The starting design is a nanobody that sits across a stretch of strand and the adjoining helical face of a HicB family protein from Peribacillus deserti. All of its structures and outcomes below are predictions, with no binding measurements behind them.

Target: MGGEQMPFYQFYALVEPREDAFFVKFPDIKSCFAEGKTRTEAVTLAEDTLGAYLSFCEDERTEIPEPSSESDIEVIQGTSLVQVQVNTDQYKGRTP

Starting nanobody: EVQLVESGGGLVQAGGSLRLSCVASGITLSRFSNAWYRQPPGNERDWVATIILELPYYADSVKGRFTVSRDNAKNTLYLQMNSLEPEDTATYYCWDYSNDIWGQGTLVTVSS

Structure prediction before any mutation:
Amino acid sequence: MGGEQMPFYQFYALVEPREDAFFVKFPDIKSCFAEGKTRTEAVTLAEDTLGAYLSFCEDERTEIPEPSSESDIEVIQGTSLVQVQVNTDQYKGRTP
Amino acid sequence: EVQLVESGGGLVQAGGSLRLSCVASGITLSRFSNAWYRQPPGNERDWVATIILELPYYADSVKGRFTVSRDNAKNTLYLQMNSLEPEDTATYYCWDYSNDIWGQGTLVTVSS
């Protein structure tokens, strides 16, 4: 789609190390999570799940929460914070 | 009360197939993120597959062999497992992330 209106979203994700994996969740988006064997894999998958979810929300006109600022997110021991950016236009047209 | 009940596990020879079911009550699965995890004997739970709305995601070890799906009319999550290998032997659990609810598990044993 060559659309020049590319809706962008930024949400913070929490990365929780596990024994042999990394779990990623979004404090503001309760439906999105990912897990992968490496940190990079988990975050990449989390980006994909967030983009797909938000694109679905746009198509269905479901409310998308306002992203929390870094200062509003509690980072507990053993976790880290990463900002995930998505362009929902890249997730449209995946269905017929 | 929210409850997830897995079924469909059993003993199968390598190369075989099984279909696992997870029936939910107390919630409607159609809008929640749901996942399959497995716990091999003596090991930690490993992620297998996730379905978010209608989009499936898979661990590399099962990609191309396993298919996650959901039947909203039956409020049931499925895991179709093909080309099973002995390393797929595990107790398989379904998980609803939003409510942090696990099922009791169903044992899959894959023999050589």

Numbering runs sequentially along each chain, without an antibody scheme. The nanobody's Ser33, Ala35, Thr50, Trp95 and Tyr97 gather around target Phe33, while CDR2 lies along the helical face, from target Leu45 to Phe56. Framework Tyr37 and Trp47 meet target Glu35, and framework Glu44 and Asp60 sit near like charges, target Glu19 and Glu41. Each round mutates the working design, the best nanobody so far.

## Round 1

Y97F/S98M, in CDR3, gives a predicted loss. Tyr97 packed against target Phe23, Lys30 and Phe33, while Ser98 only grazed target Lys30. The variant has no reliable pose, so the missing hydroxyl and the bulkier methionine are both suspects.

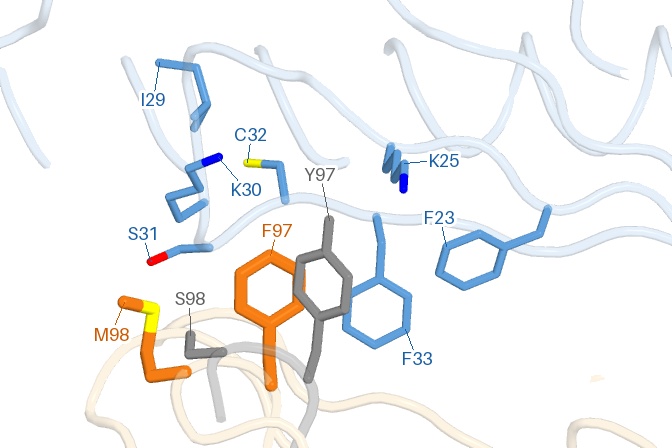
Y97F/S98M laid onto the earlier pose near target Phe23, Lys30 and Phe33, with old side chains gray, new ones orange and target residues blue. These views use one predicted model apiece and draw its polar contacts as dashes; the description keeps to bonds found in a majority of the models.

## Round 2

L53F/Y57N leaves the prediction essentially unchanged. Phenylalanine keeps the leucine's contacts with target Tyr53 and Phe56 and adds Ala52 and Thr95. The shorter asparagine holds target Leu45 but lets go of Asp48 and Thr49. These CDR2 changes may offset each other, and the starting design stays.

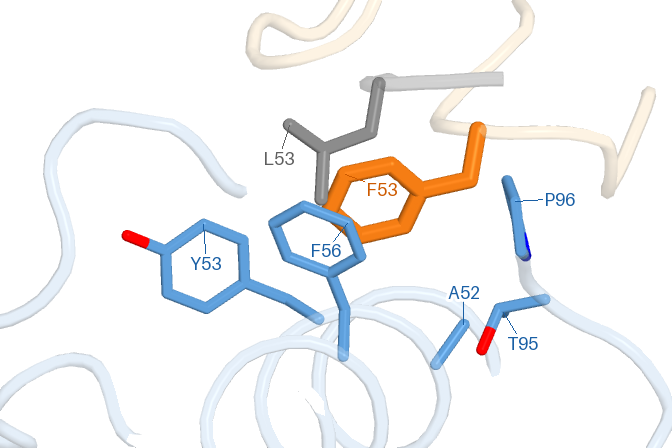
L53F beside target Ala52, Tyr53, Phe56 and Thr95.

## Round 3

R31K/S98E brings a predicted gain and becomes the working design. In CDR3, Glu98 now packs against target Lys30 and Ser31 and hydrogen-bonds to the latter, plausibly helped by lying near a positive lysine. In CDR1, Arg31 only brushed the target and Lys31 makes no steady contact. Glutamate is the likelier contributor, though it is not tested alone. The nanobody's Ala35 slips off target Phe33.

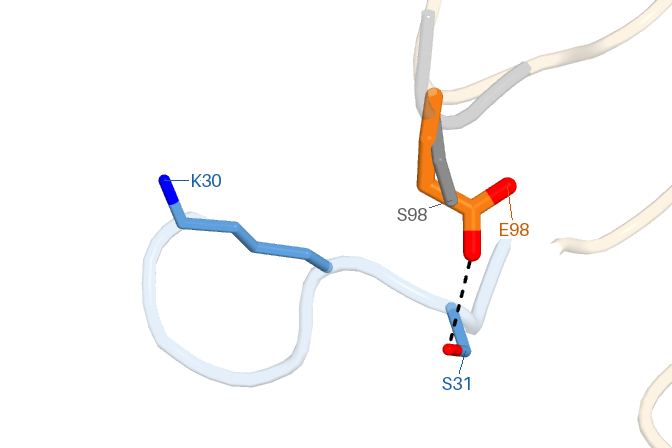
S98E beside target Lys30 and Ser31.

## Round 4

With I52M/Y97M the predicted loss is large, and no dependable pose emerges. Ile52 rested on target Thr49, and Tyr97 spanned target Phe23, Lys30, Ser31 and Phe33. A flexible methionine may replace that broad ring poorly, although either mutation could be responsible.

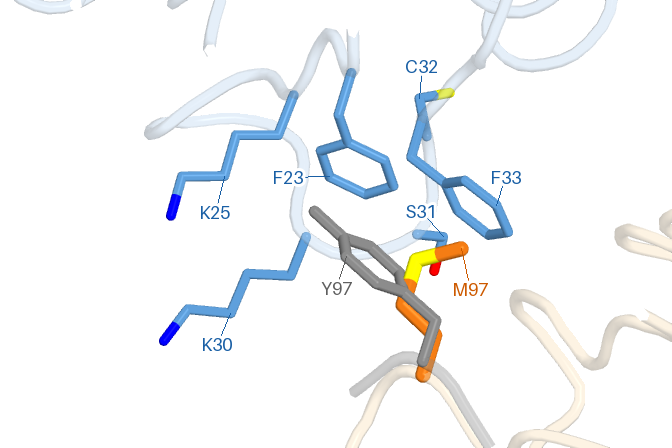
Y97M laid onto the earlier pose near target Phe23, Lys30 and Phe33.

## Round 5

S33F/T50M/Y57N produces a large predicted loss. The nanobody's Ser33 hydrogen-bonded to the backbone of target Ser31 and, like Thr50, touched target Phe33. Enlarging both may crowd that ring, while asparagine shortens the side chain facing target Leu45 and Thr49. The model is too uncertain to show new contacts.

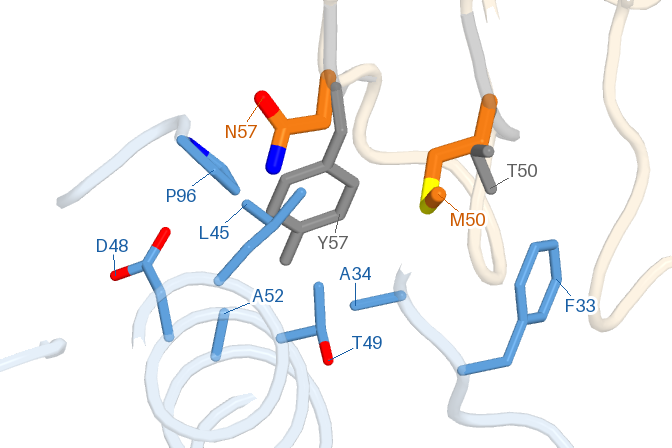
Y57N and T50M laid onto the earlier pose near target Phe33, Leu45 and Thr49.

## Round 6

S33L/L53I also ends in a large predicted loss, with the placement unresolved. Leucine at nanobody position 33 adds bulk and has no hydroxyl to offer the backbone of target Ser31. Isoleucine reshapes the side chain that lay against target Tyr53 and Phe56. The first seems the harsher chemical change.

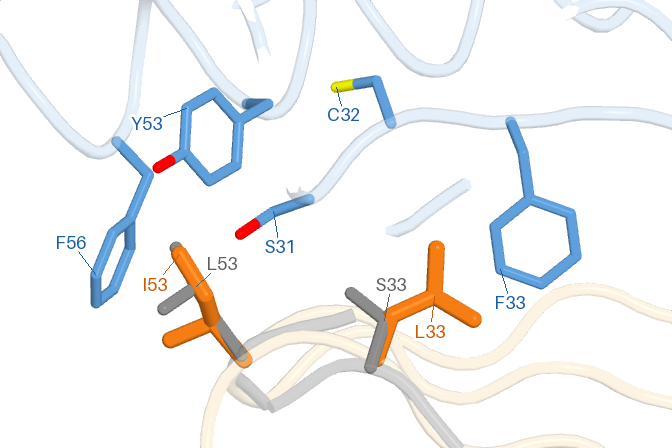
L53I and S33L laid onto the earlier pose near target Ser31, Phe33, Tyr53 and Phe56.

## Round 7

For S33T/L55M the result is a predicted loss. Threonine preserves the serine's hydrogen bond and packing, but methionine trades the leucine's contact with target Pro96 for glancing ones with Ala52 and Arg94. The interface also shifts: nanobody Phe32 reaches target Tyr53 and Phe56, while nanobody Leu53 leaves target Tyr53 and Tyr57 leaves target Thr49. A looser CDR2 may be the cost.

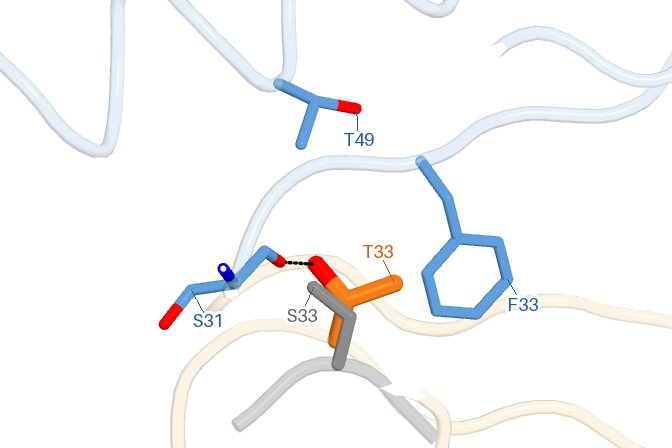
S33T near target Ser31, Phe33 and Thr49, with the old nanobody laid onto the new pose.

## Round 8

S33L/T50M/P56D leads to a large predicted loss and no trustworthy pose. Both small nanobody residues against target Phe33 grow again, so crowding is a reasonable guess. Pro56 scarcely met target Pro96, but replacing it could also relax the shape of CDR2.

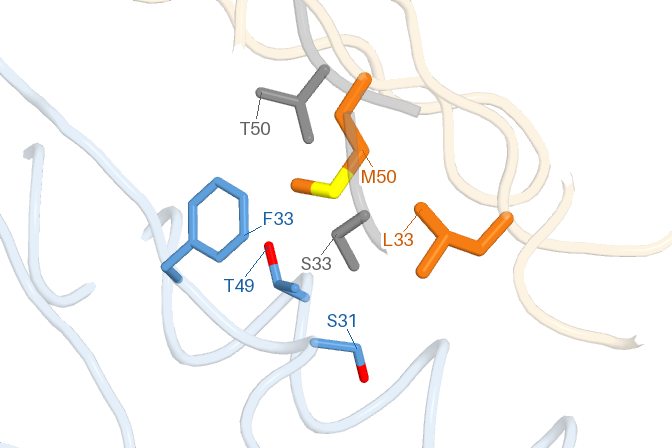
T50M and S33L near target Ser31, Phe33 and Thr49.

## Round 9

A large predicted loss follows L53F/Y97E, and the nanobody cannot be placed with confidence. Phenylalanine at its position 53 was tolerated in round 2, which points toward Glu97. A carboxylate probably makes a poor partner for target Phe23 and Phe33, where the tyrosine ring used to lie.

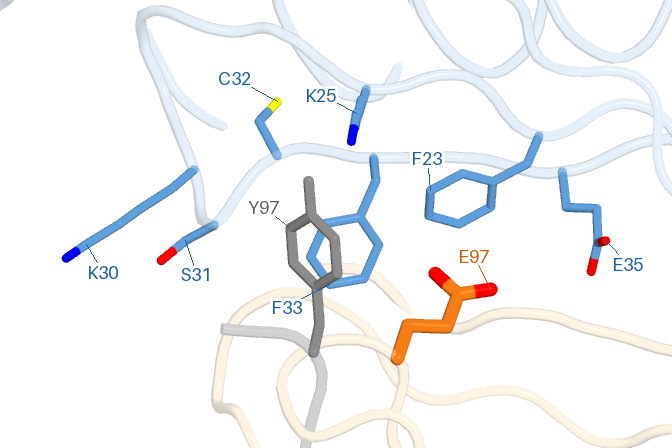
Y97E near target Phe23, Lys25, Lys30 and Phe33.

## Round 10

Y97F/E98D comes out as a large predicted loss. Both CDR3 changes are conservative: one removes a hydroxyl from the ring against target Phe23 and Phe33, and the other shortens the acid that bonded to target Ser31. No reliable pose remains, suggesting that this loop depends on fine geometry.

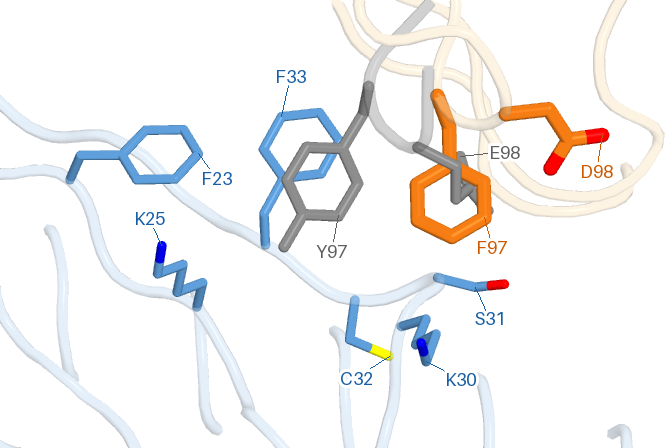
Y97F/E98D laid onto the earlier pose near target Phe23, Lys30, Ser31 and Phe33.

## Round 11

L55F/Y97F/E98Q likewise gives a large predicted loss without a settled pose. It enlarges the side chain on target Pro96, removes the charge beside target Lys30 and again drops the Tyr97 hydroxyl. Every Y97F variant has lost ground, but always with other mutations, so the hydroxyl's role is unproven.

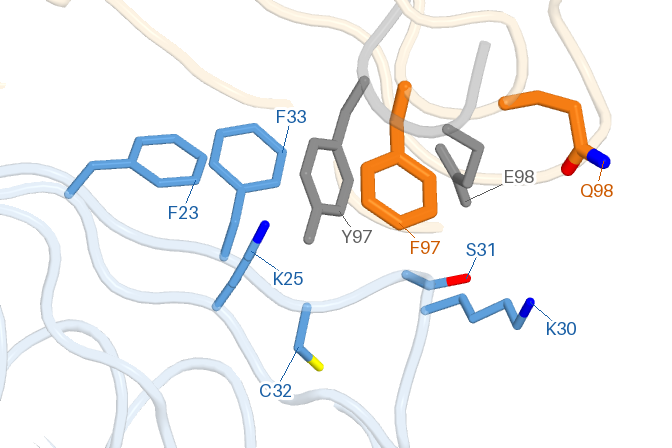
Y97F and E98Q laid onto the earlier pose near target Phe23, Lys30, Ser31 and Phe33.

## Round 12

S33G/Y57F/E98D registers a predicted loss. Glycine gives up the hydrogen bond to the backbone of target Ser31 and only skims target Phe33. Aspartate still touches target Lys30 but no longer bonds to Ser31, presumably for lack of reach. The nanobody's Phe57 keeps target Thr49 and exchanges Leu45 for Pro96. The lost hydrogen bonds offer the simplest explanation.

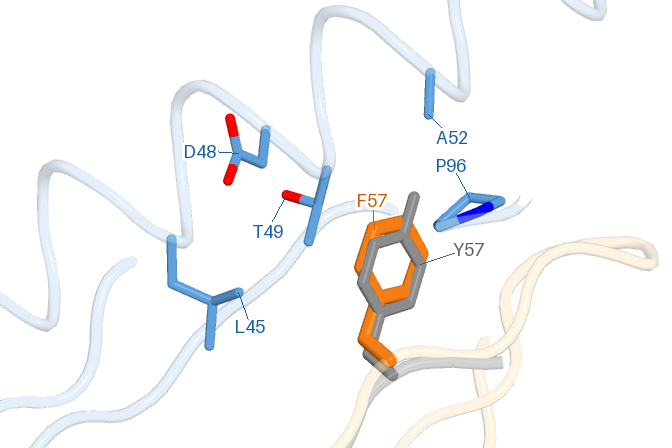
Y57F near target Leu45, Thr49 and Pro96.

## Round 13

L53F/Y97G carries a large predicted loss and leaves the pose in doubt. Phenylalanine again replaces the leucine facing target Tyr53 and Phe56, while glycine strips away the whole ring lying on target Phe23 and Phe33. Given round 2, the missing ring is the likelier cause.

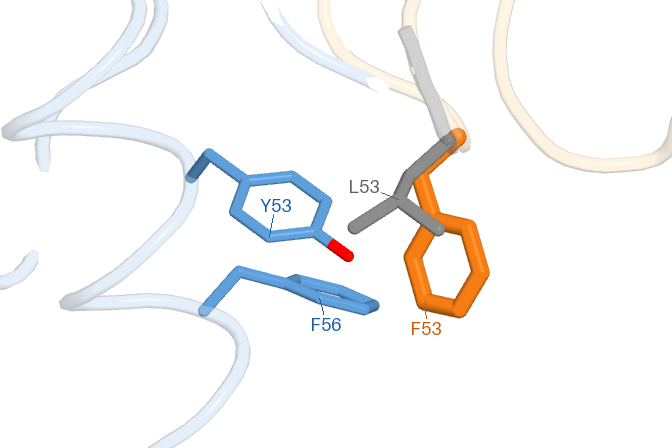
L53F laid onto the earlier pose beside target Tyr53 and Phe56.

## Round 14

L53I/L55Y/Y57H delivers a large predicted gain, and all three are carried forward. Where leucine touched target Pro96, Tyr55 also packs on Ala52 and Tyr91 and hydrogen-bonds to the backbone of target Tyr91 and Arg94. His57 keeps target Leu45 and swaps Thr49 for Asp48, a suitable partner for a polar ring. Ile53 retains only target Phe56, but nanobody Phe32 now meets target Ser31, Tyr53 and Phe56. The gain may reflect this collective reseating, and no single mutation can claim it.

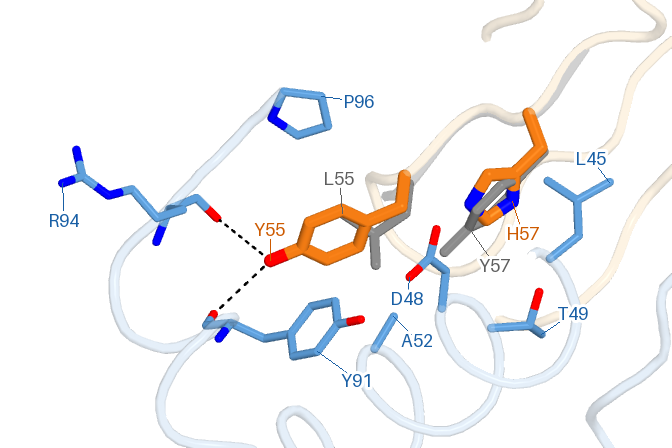
L55Y and Y57H near target Leu45, Asp48, Ala52, Tyr91 and Arg94, with the old nanobody laid onto the new pose.

## Round 15

K31Y/I53F results in a large predicted loss, with no convincing placement. In the working design, Lys31 and Ile53 both rest against target Phe56, as does nanobody Phe32. Adding two rings may overfill that corner, even though phenylalanine at position 53 was accommodated in the starting design.

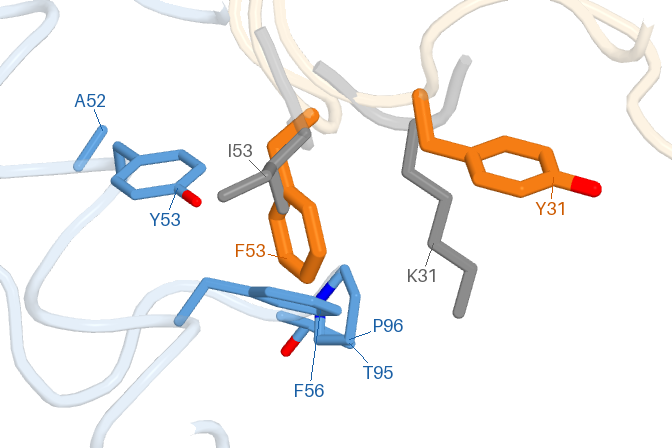
I53F and K31Y near target Ala52, Tyr53 and Phe56.

## Round 16

The predicted loss from Y55G/H57W is large, and the pose is no longer well defined. Glycine removes the side chain that reached target Ala52, Tyr91 and Pro96 and makes CDR2 more flexible. Tryptophan may be too bulky for the histidine's place against target Leu45 and Asp48.

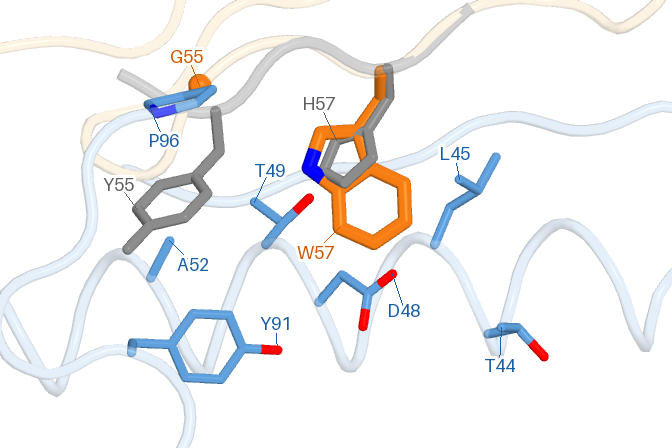
Y55G/H57W laid onto the earlier pose near target Leu45, Asp48, Ala52 and Tyr91.

## Round 17

T50S/I53K/Y97H suffers a large predicted loss. Serine trims the threonine touching target Phe33, lysine brings charge to target Phe56, and histidine offers a smaller, more polar ring where tyrosine covered target Lys30 through Phe33. Each could weaken the packing, and without a credible pose they cannot be separated.

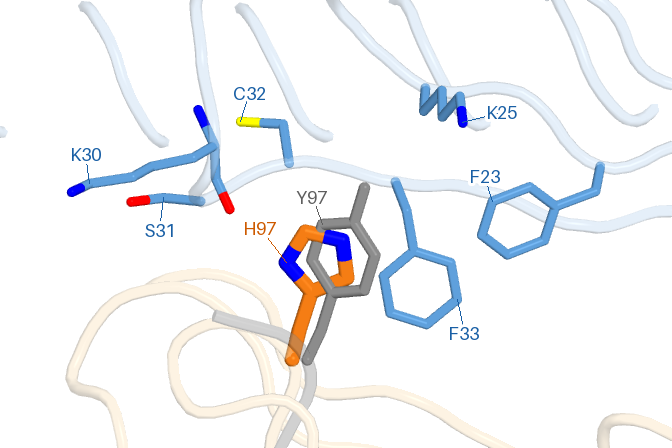
Y97H laid onto the earlier pose near target Lys30, Ser31, Cys32 and Phe33.

## Round 18

I52T/Y55L yields a predicted gain and becomes the working design. Threonine keeps target Thr49 but releases Tyr53. The restored leucine gives up the tyrosine's hydrogen bonds and settles on target Asp48 and Ala52. Meanwhile His57 gains a hydrogen bond to target Asp48, Glu98 packs on target Ser31, and framework Glu44 stops packing against target Glu19. Smaller side chains may let CDR2 sit better on the helix. The Tyr55 hydrogen bonds appear dispensable in this setting.

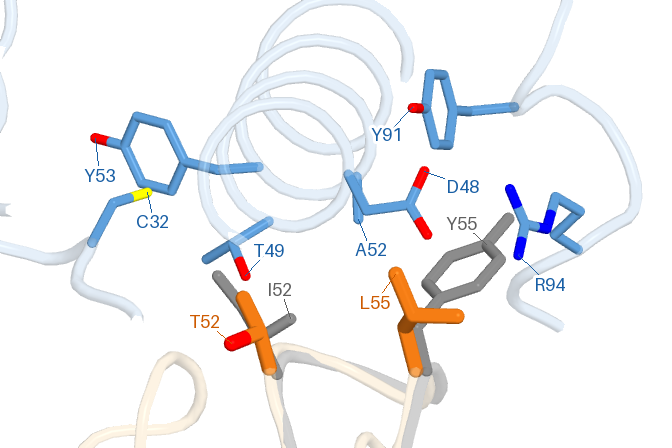
Y55L and I52T near target Asp48, Thr49, Ala52, Tyr53 and Tyr91.

## Round 19

F32I/L55F causes a large predicted loss. Ile32 keeps target Ser31 but loses the aromatic contacts with target Tyr53 and Phe56. Phe55 holds target Ala52 and turns from Asp48 toward Tyr91 and Arg94. CDR3 loosens too: Tyr97 leaves target Ser31 and Cys32, and Glu98 loses its hydrogen bond. Since a ring at nanobody position 55 was accepted in round 14, removing Phe32 is the stronger suspect.

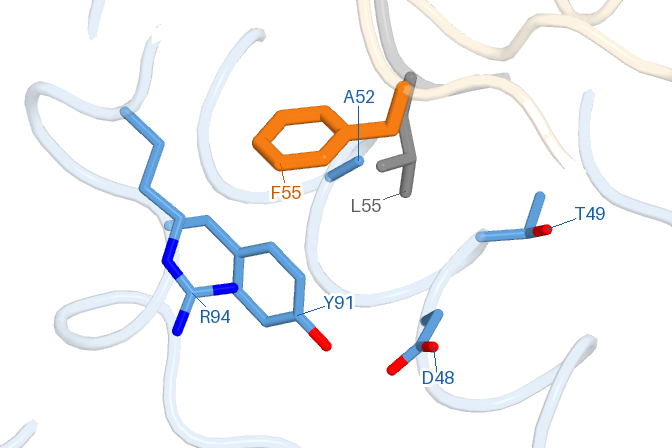
L55F near target Asp48, Ala52, Tyr91 and Arg94.

## What the target wants

The best design comes from round 18. It differs from the start by R31K/I52T/L53I/Y57H/S98E, with a large predicted gain and a confidently modelled interface.

Final nanobody: EVQLVESGGGLVQAGGSLRLSCVASGITLSKFSNAWYRQPPGNERDWVATITIELPHYADSVKGRFTVSRDNAKNTLYLQMNSLEPEDTATYYCWDYENDIWGQGTLVTVSS

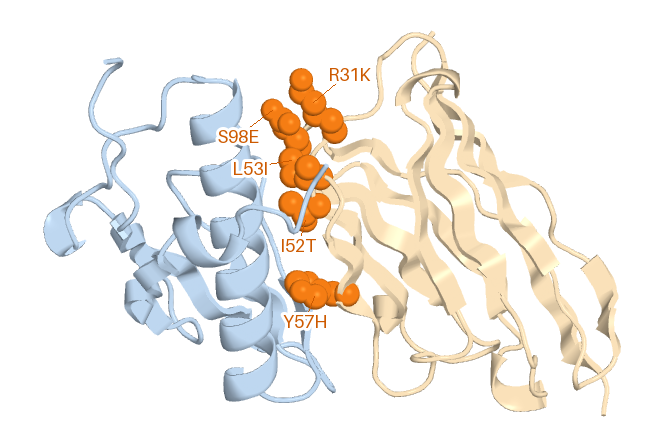
The final complex, with the target pale blue, the nanobody pale orange and side chains that differ from the start as orange spheres.

Around target Phe23 and Phe33, the predictions favor the nanobody's large aromatics, Trp95 and Tyr97, with small Ser33, Ala35 and Thr50 also lining the Phe33 ring. Target Ser31 takes hydrogen bonds from nanobody Ser33 and Glu98, and target Glu35 from framework Tyr37, with Trp47 packed alongside.

On the helical face, they favor an aromatic at nanobody position 32 against target Tyr53 and Phe56, with Ile53 and Lys31 also on Phe56. Moderate side chains suit the rest of CDR2: Thr52 on target Thr49, Leu55 on target Asp48 and Ala52, and His57 bonding to target Asp48.

The changes to avoid in the nanobody are replacing Tyr97, altering Ser33 or Thr50, shortening or neutralizing Glu98, removing the Phe32 ring and crowding target Phe56 with extra aromatics. All were tried only in combination, so these are inferred preferences. The like charges facing framework Glu44 and Asp60 remain, and the effect of relieving them is untested.